Nanobody variants against acyl carrier protein

Target, acyl carrier protein: MSENEIIERLEKIVRPYVQREDGLNDFKEETDFLKDLEINSANLVDVILDVEDEFNIEIDNTSMEGMLTVGDAKEIIQRKMGTH

Starting nanobody, numbered sequentially along the chain: QVQLVESGGGLVQAGGSLRLSCAASGFTDRLLLMGWYRQAPGKQRELVAAIRATGRIKYADFVEGRFTISRGNAKNTVYLQMNSLSVEDTAVYYCATLLISSSGRKETYWGQGTQVTVSS

Co-folded model of the target and the binder:
């Protein structure tokens, strides 16, 4: 699965949780879930569960702690899908 | 201390039905999901069905519409209605719950399991 495909699916997953919608105008690897999209931190775990379901992966607590940007999420998804 | 108590397992003939129950207690963290997994001898534990606190439900492909997961009124109880059972459904069925702490750490807790045996 291409990096662009992963990012496109991530945008669809996070959209229902976004409180600052203009952050979606340039959805890219540097986009920060909390700062740029203003996703409620309590709801970030629900985003993670949706990602796990979409990609059929498990995201452990260590990976969750390091998931600050779209790029971080993409790298976690790639690693958990076994592309290495 | 988190406790999960399963019940409802037993011996049933093929084509029959069973209803499994699980009650969770002893937790203060937010409950994200409850579900059922199963493990047959010599096989890995596999998801059967799960229901999220939001109400979103997931079934394994092998369920094929035969099983229904639901939550009790107290929302810390989950049921699995299993219909049209076959010998391949014979396994120990485990209740599981996924909790999230205020610090954002998630943890899965497991019941002791209940045996389901389907005879031909």
């Amino acid at each position: 699965m291409s990096e662009n495909e992963i990012i496109e699916r991530l945008e669809k997953i996070v959209r229902p949780y976004v409180q600052r919608e203009d952050g979606l105008n340039d959805f890219k690897e540097e986009t920060d879930f909390l700062k740029d999209l203003e996703i409620n931190s309590a709801n970030l775990v629900d985003v993670i569960l949706d990602v796990e379901d979409e990609f059929n992966i498990e995201i452990d607590n260590t990976s969750m702690e390091g998931m600050l940007t779209v790029g971080d999420a993409k790298e976690i998804i790639q690693r958990k899908m076994g592309t290495h | 201390q988190v406790q999960l108590v399963e019940s409802g397992g037993g011996l049933v003939q093929a084509g029959g039905s069973l209803r499994l129950s699980c009650a969770a207690s002893g937790f203060t963290d937010r409950l994200l999901l409850m579900g059922w997994y199963r493990q047959a001898p010599g096989k890995q534990r596999e998801l059967v069905a799960a229901i999220r606190a939001t109400g979103r439900i997931k079934y394994a492909d092998f369920v094929e519409g035969r099983f229904t997961i639901s939550r009790g009124n107290a929302k810390n109880t989950v049921y699995l209605q299993m219909n049209s059972l076959s010998v391949e459904d014979t396994a120990v069925y485990y209740c599981a719950t996924l909790l999230i702490s205020s610090s954002g750490r998630k943890e899965t807790y497991w019941g002791q399991g209940t045996q389901v045996t389907v005879s031909s």

All structures and binding changes described here were predicted by computation, and none was measured.

Variant L98W+R105H+K106N was predicted to be strongly affinity-lowering. In the binder's CDR3, K106 had formed a salt bridge with target E52, hydrogen-bonded to the backbone of I59 and, through its own backbone, to N61, and rested against M64. Binder R105 had lain against target N61, while L98 only grazed target L49. The variant could not be placed reliably on the target. Losing the lysine's charge was a plausible cause, though the three mutations were not separated.

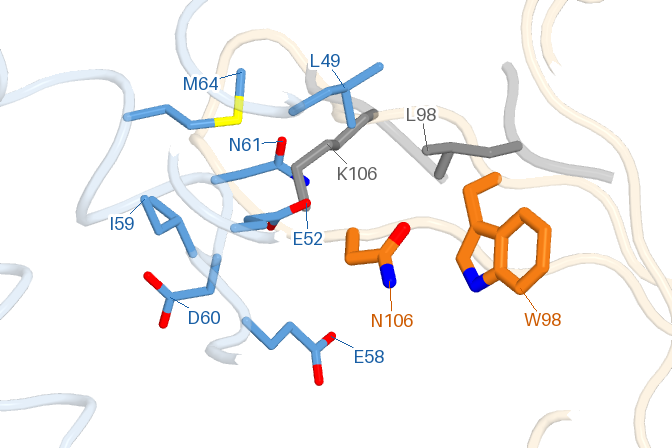
K106N and L98W on the parent's pose near target L49, E52 and N61, with old side chains gray, new ones orange and target residues blue. Here and below, any dashes link polar atoms that lie close in one sampled model; a bond that most other predictions lack is treated as absent in the text.

For K58L+L98F+K106R, the predicted result was a large regression from the parent sequence. Leucine removed the CDR2 charge that had paired with target D53, phenylalanine added bulk near target L49, and arginine kept the positive charge facing target E52. No dependable complex emerged to show which mutation mattered.

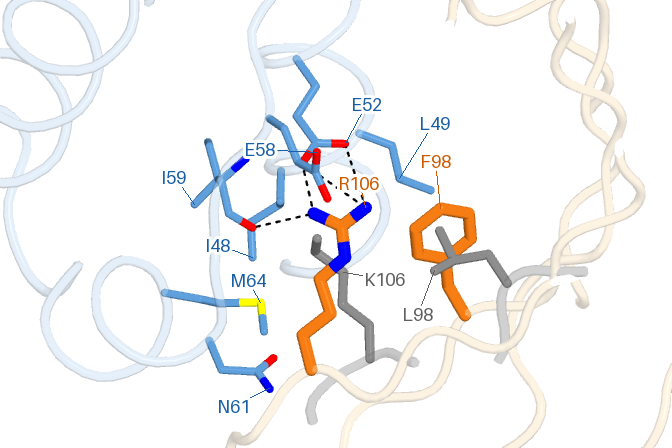
K106R and L98F beside target I48, L49, E52 and M64.

It seemed from the prediction that R30E, placed in the parent sequence, was very unfavorable to binding. R30 in CDR1 had hydrogen-bonded to the backbone of target A42. The variant's binding mode was unresolved, but glutamate cannot replace arginine as a donor and may have been repelled by nearby target D46.

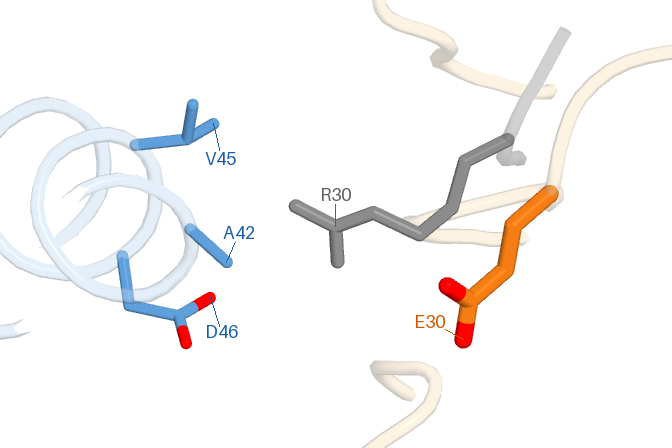
R30E beside target A42, V45 and D46.

Variant K58Q+G104I+K106L was computed to lower affinity sharply. It removed the two lysines that had bridged to target D53 and E52, and put a branched side chain where CDR3 glycine had skimmed target N61 and M64. Its own contacts were uncertain, but the loss of two positive charges probably suited this acidic surface poorly.

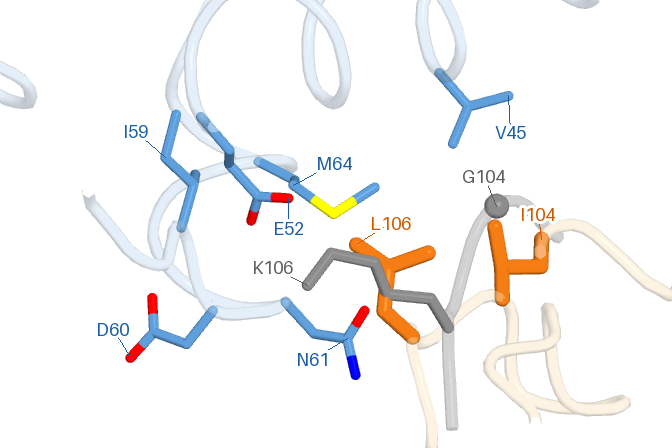
K106L and G104I on the parent's pose, near target V45, E52, N61 and M64.

K58G alone gave a large predicted regression from the parent sequence, with no trustworthy placement on the target. Glycine removed the whole side chain that had paired with target D53. This suggested that losing binder K58 could also have contributed to the earlier combined results.

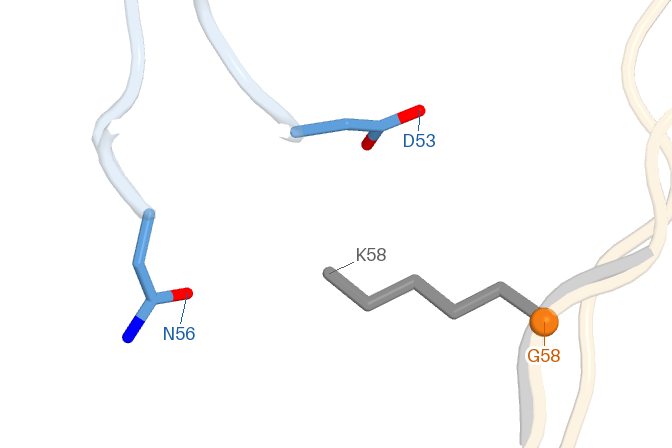
K58G on the parent's pose, near target D53 and N56.

In the model, R30Y+R56H+K106E appeared highly unfavorable to binding. The original binder residues had engaged the target's A42 backbone, D50 and E52, respectively, and the replacements could not be located with confidence. Glutamate at 106 would face another acid, presumably turning an attraction into a repulsion, although its share of the loss was unknown.

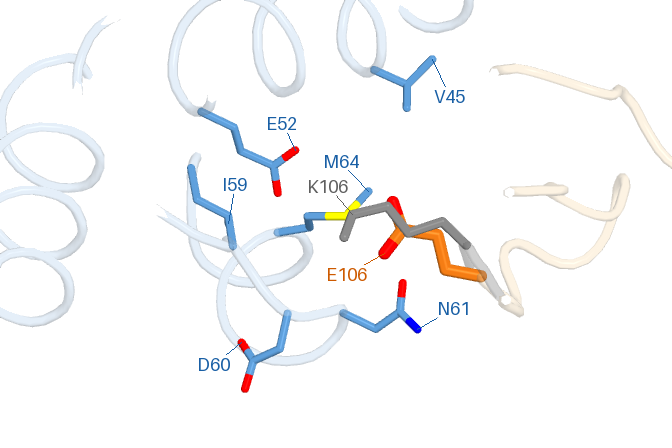
K106E on the parent's pose, near target E52, I59, D60 and N61.

Variant R52V was predicted to weaken binding greatly. R52 in CDR2 had formed salt bridges with target D46, D50 and D53 while lying against L49. Arginine's broad charged tip can serve several carboxylates along one face of a helix, which a short, neutral valine cannot do. No reliable bound arrangement was found.

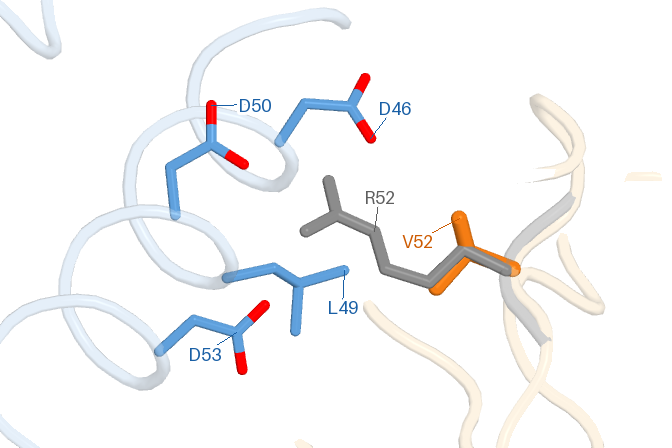
R52V on the parent's pose, near target D46, L49, D50 and D53.

For R56H, the computed result was a regression from the parent sequence. R56 in CDR2 had paired with target D50. Histidine is shorter and mostly uncharged at neutral pH, so it probably could not sustain that salt bridge, though the modelled complex was too uncertain to confirm this.

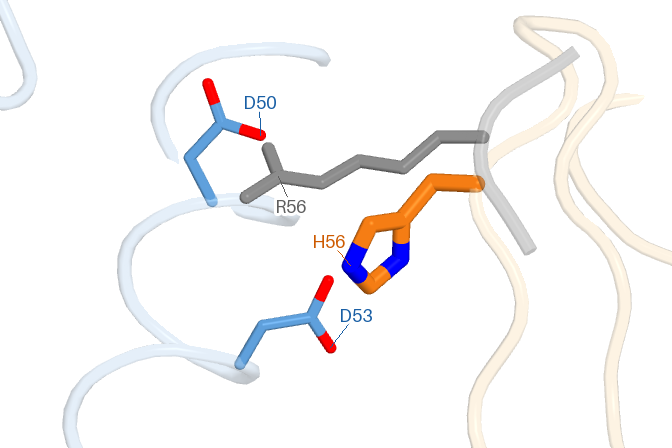
R56H beside target D50 and D53.

R30M+R52K+I100G seemed unfavorable to predicted binding and left the binder's position unsettled. Methionine gave up the donor to the target's A42 backbone, and glycine removed the CDR3 side chain that had covered target V45. Lysine kept the charge at binder position 52 but offered fewer hydrogen bonds to the three aspartates. Any of these could have contributed.

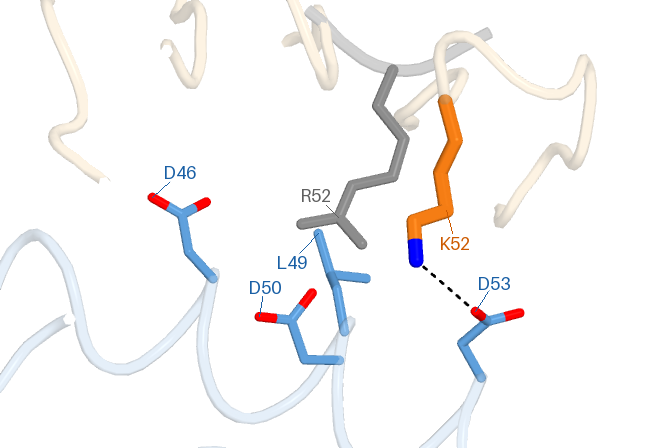
R52K beside target D46, L49, D50 and D53.

Variant R56K was predicted to be affinity-enhancing and became the parent sequence. Lysine preserved the salt bridge with target D50, and elsewhere binder R105 gained one with target E65. Together with the histidine result, this suggested that position 56 needed a full positive charge. The local contacts did not explain why lysine outranked arginine.

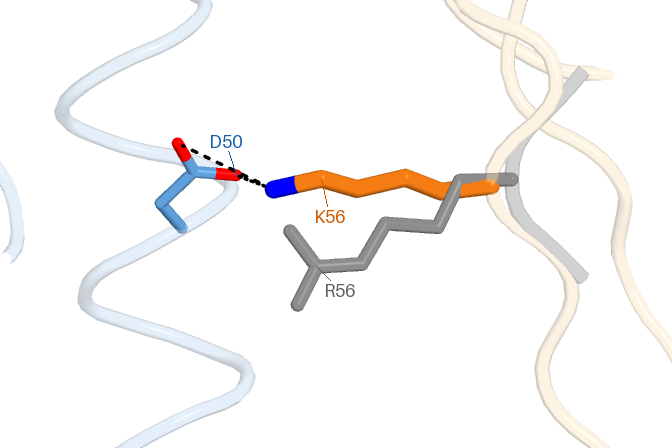
R56K beside target D50.

For R30K+R52I+I100N, the prediction was a steep regression from the new parent sequence, without a credible complex. Isoleucine could not supply binder R52's three salt bridges or its hydrogen bond, present in this parent, to the backbone of target D46. Asparagine put a polar group where isoleucine had met target V45, and lysine shortened the donor that had reached target A42.

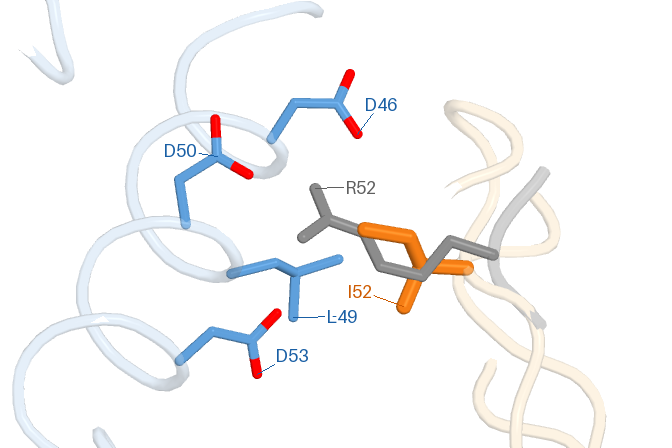
R52I on the parent's pose, near target D46, L49, D50 and D53.

Placed in the parent sequence, K58Q appeared very unfavorable to modelled binding, and its interface could not be established. Binder K58 had only brushed target D53 and N56 in this parent, so direct contacts did not account for the size of the loss. Longer-range attraction to the acidic surface may have mattered, which would also fit K58G.

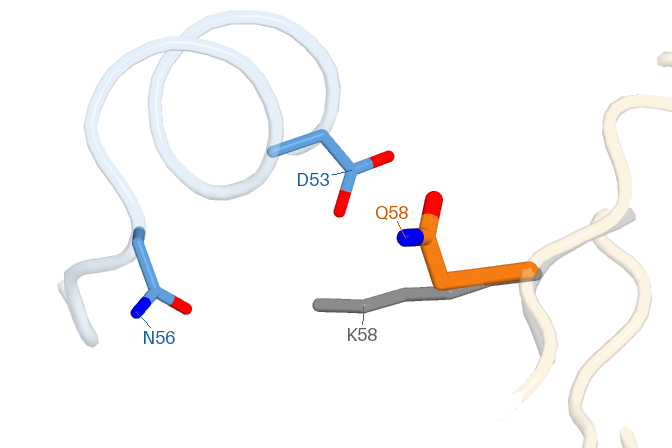
K58Q on the parent's pose, near target D53 and N56.

Variant G104V was computed to be affinity-lowering. Like glycine, valine made only marginal contact with target N61 and M64, and elsewhere binder R52 lost its salt bridge with target D46. The short, branched side chain may have constrained CDR3 without reaching far enough to add useful packing.

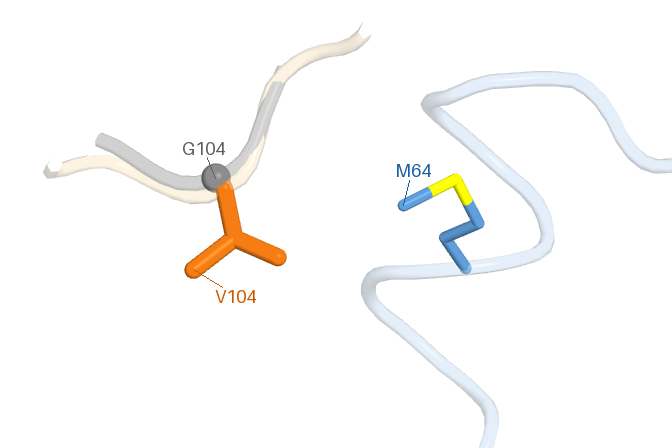
G104V beside target M64.

K106T produced a large predicted regression from the parent sequence, with no well-defined binding mode. This mutation isolated the binder lysine that had engaged target E52, I59, N61 and M64. Threonine has neither the charge for E52 nor a long aliphatic stem to lay against M64, which likely explained the loss.

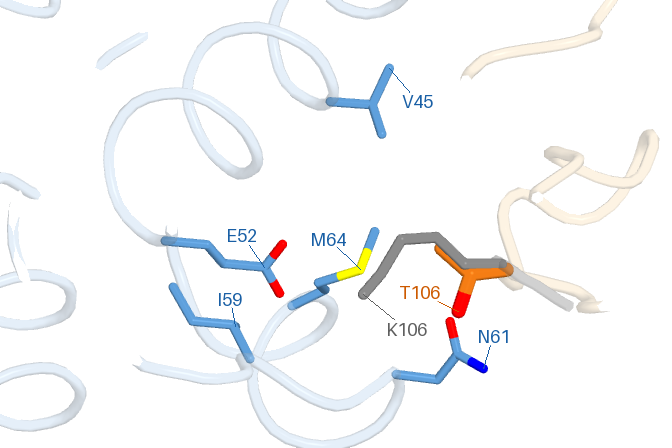
K106T on the parent's pose, near target E52, I59, N61 and M64.

The prediction suggested that R30E+R105E+K106M was strongly unfavorable to binding. It removed three positive binder residues that had contacted target A42, E65 and E52, respectively, and introduced two acids. The new contacts were indeterminate, but such a shift in charge would be expected to oppose an acidic partner.

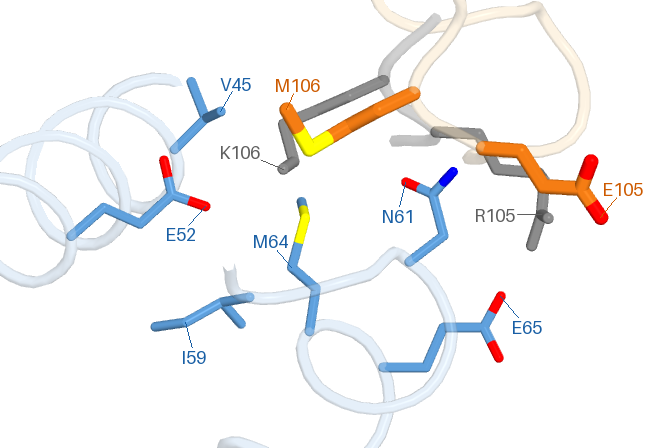
K106M and R105E on the parent's pose, near target E52, N61, M64 and E65.

Variant L33R was predicted to enhance affinity and was carried forward alongside R56K. The CDR1 leucine had made no consistent target contact, whereas arginine lightly touched target L49 and E52. No new salt bridge appeared, so a benefit from extra positive charge near E52 remained an inference.

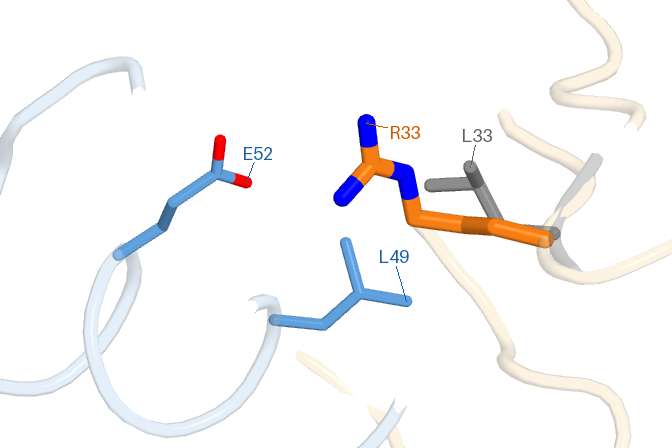
L33R beside target L49 and E52.

For R33L+R52K+R105G, the computed outcome was a large regression from the parent sequence. The variant undid the preceding mutation, shortened the binder residue serving target D46, D50 and D53, and removed the side chain that had lain against target N61 and paired with E65. It yielded no convincing complex, and the loss could not be apportioned.

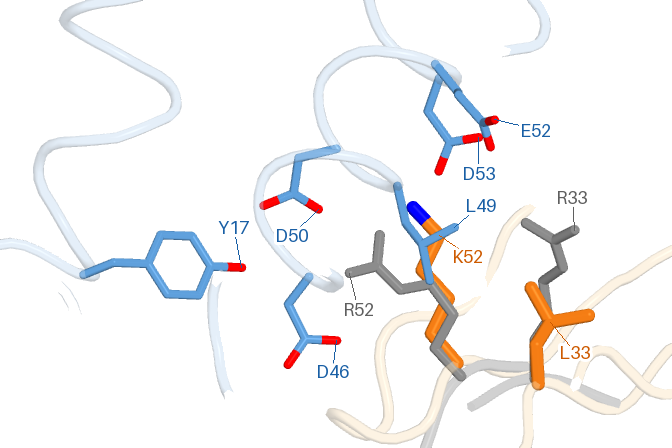
R52K and R33L on the parent's pose, near target D46, D50, E52 and D53.

R30L seemed unfavorable to predicted binding. In this parent, binder R30 had only grazed target A42 and V45, and leucine kept no lasting contact. Binder R52 gained a hydrogen bond to the backbone of target L49 but lost its bridge to D46, while binder L32 lost its packing against target L49. The effect may therefore have spread through a small shift in the interface.

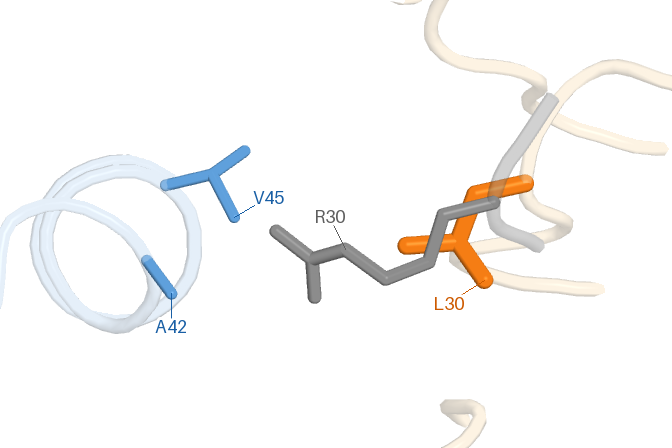
R30L beside target A42 and V45.

Variant I100L+G104F+K106R was predicted to be affinity-enhancing, and all three mutations were kept. Binder L100 retained the contact with target V45, and R106 reproduced the lysine's interactions with target E52, I59, N61 and M64. Where glycine had hardly reached the target, F104 settled against L44, V45, I48 and M64. Binder R30 also gained a salt bridge with target D46. The ring's coverage of a hydrophobic patch that valine had not filled was a plausible explanation, but none of the three mutations was tested alone.

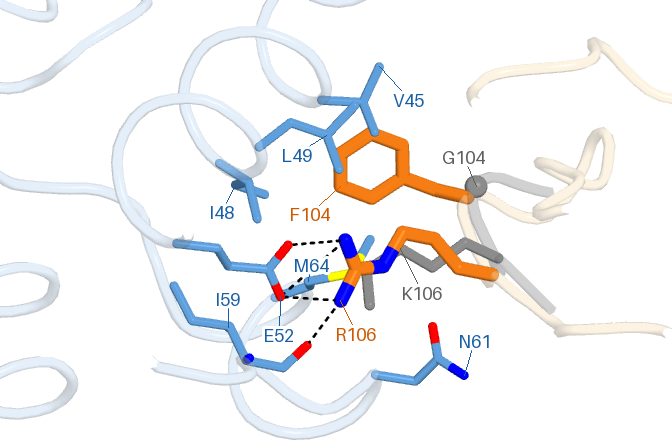
K106R and G104F beside target V45, I48, E52, N61 and M64.

The best design overall was L33R+R56K+I100L+G104F+K106R. Its predicted binding ranked far above that of the starting nanobody, and its interface was modelled with moderate confidence.

Final sequence: QVQLVESGGGLVQAGGSLRLSCAASGFTDRLLRMGWYRQAPGKQRELVAAIRATGKIKYADFVEGRFTISRGNAKNTVYLQMNSLSVEDTAVYYCATLLLSSSFRRETYWGQGTQVTVSS

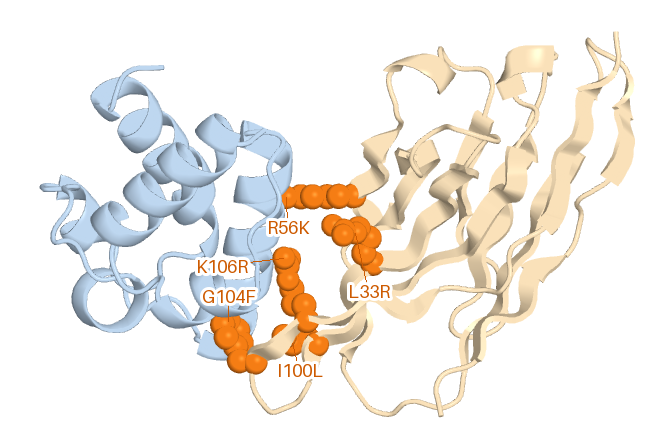
The whole final complex, with the target pale blue, the binder pale orange and side chains that differ from the start as orange spheres.

Overall, the predictions favored a binder that met the target's acidic helices with long, positive side chains. In CDR2, this meant arginine at 52 for target D46, D50 and D53, lysine at 56 for target D50, and lysine at 58 despite its light contact. In CDR3, lysine or arginine at 106 served target E52 and the backbone of I59, while arginine at 105 paired with target E65. In CDR1, arginine was preferred at 30, by target A42 and D46, and at 33, near target E52.

The favored design also covered the target's nonpolar surface, with binder L32 on target V45 and L49, binder L100 on target V45, and binder F104 across target L44, V45, I48 and M64. The predictions argued against neutral or acidic replacements at binder positions 30, 52, 56, 58 and 106, and against valine at 104, which added bulk without adding packing.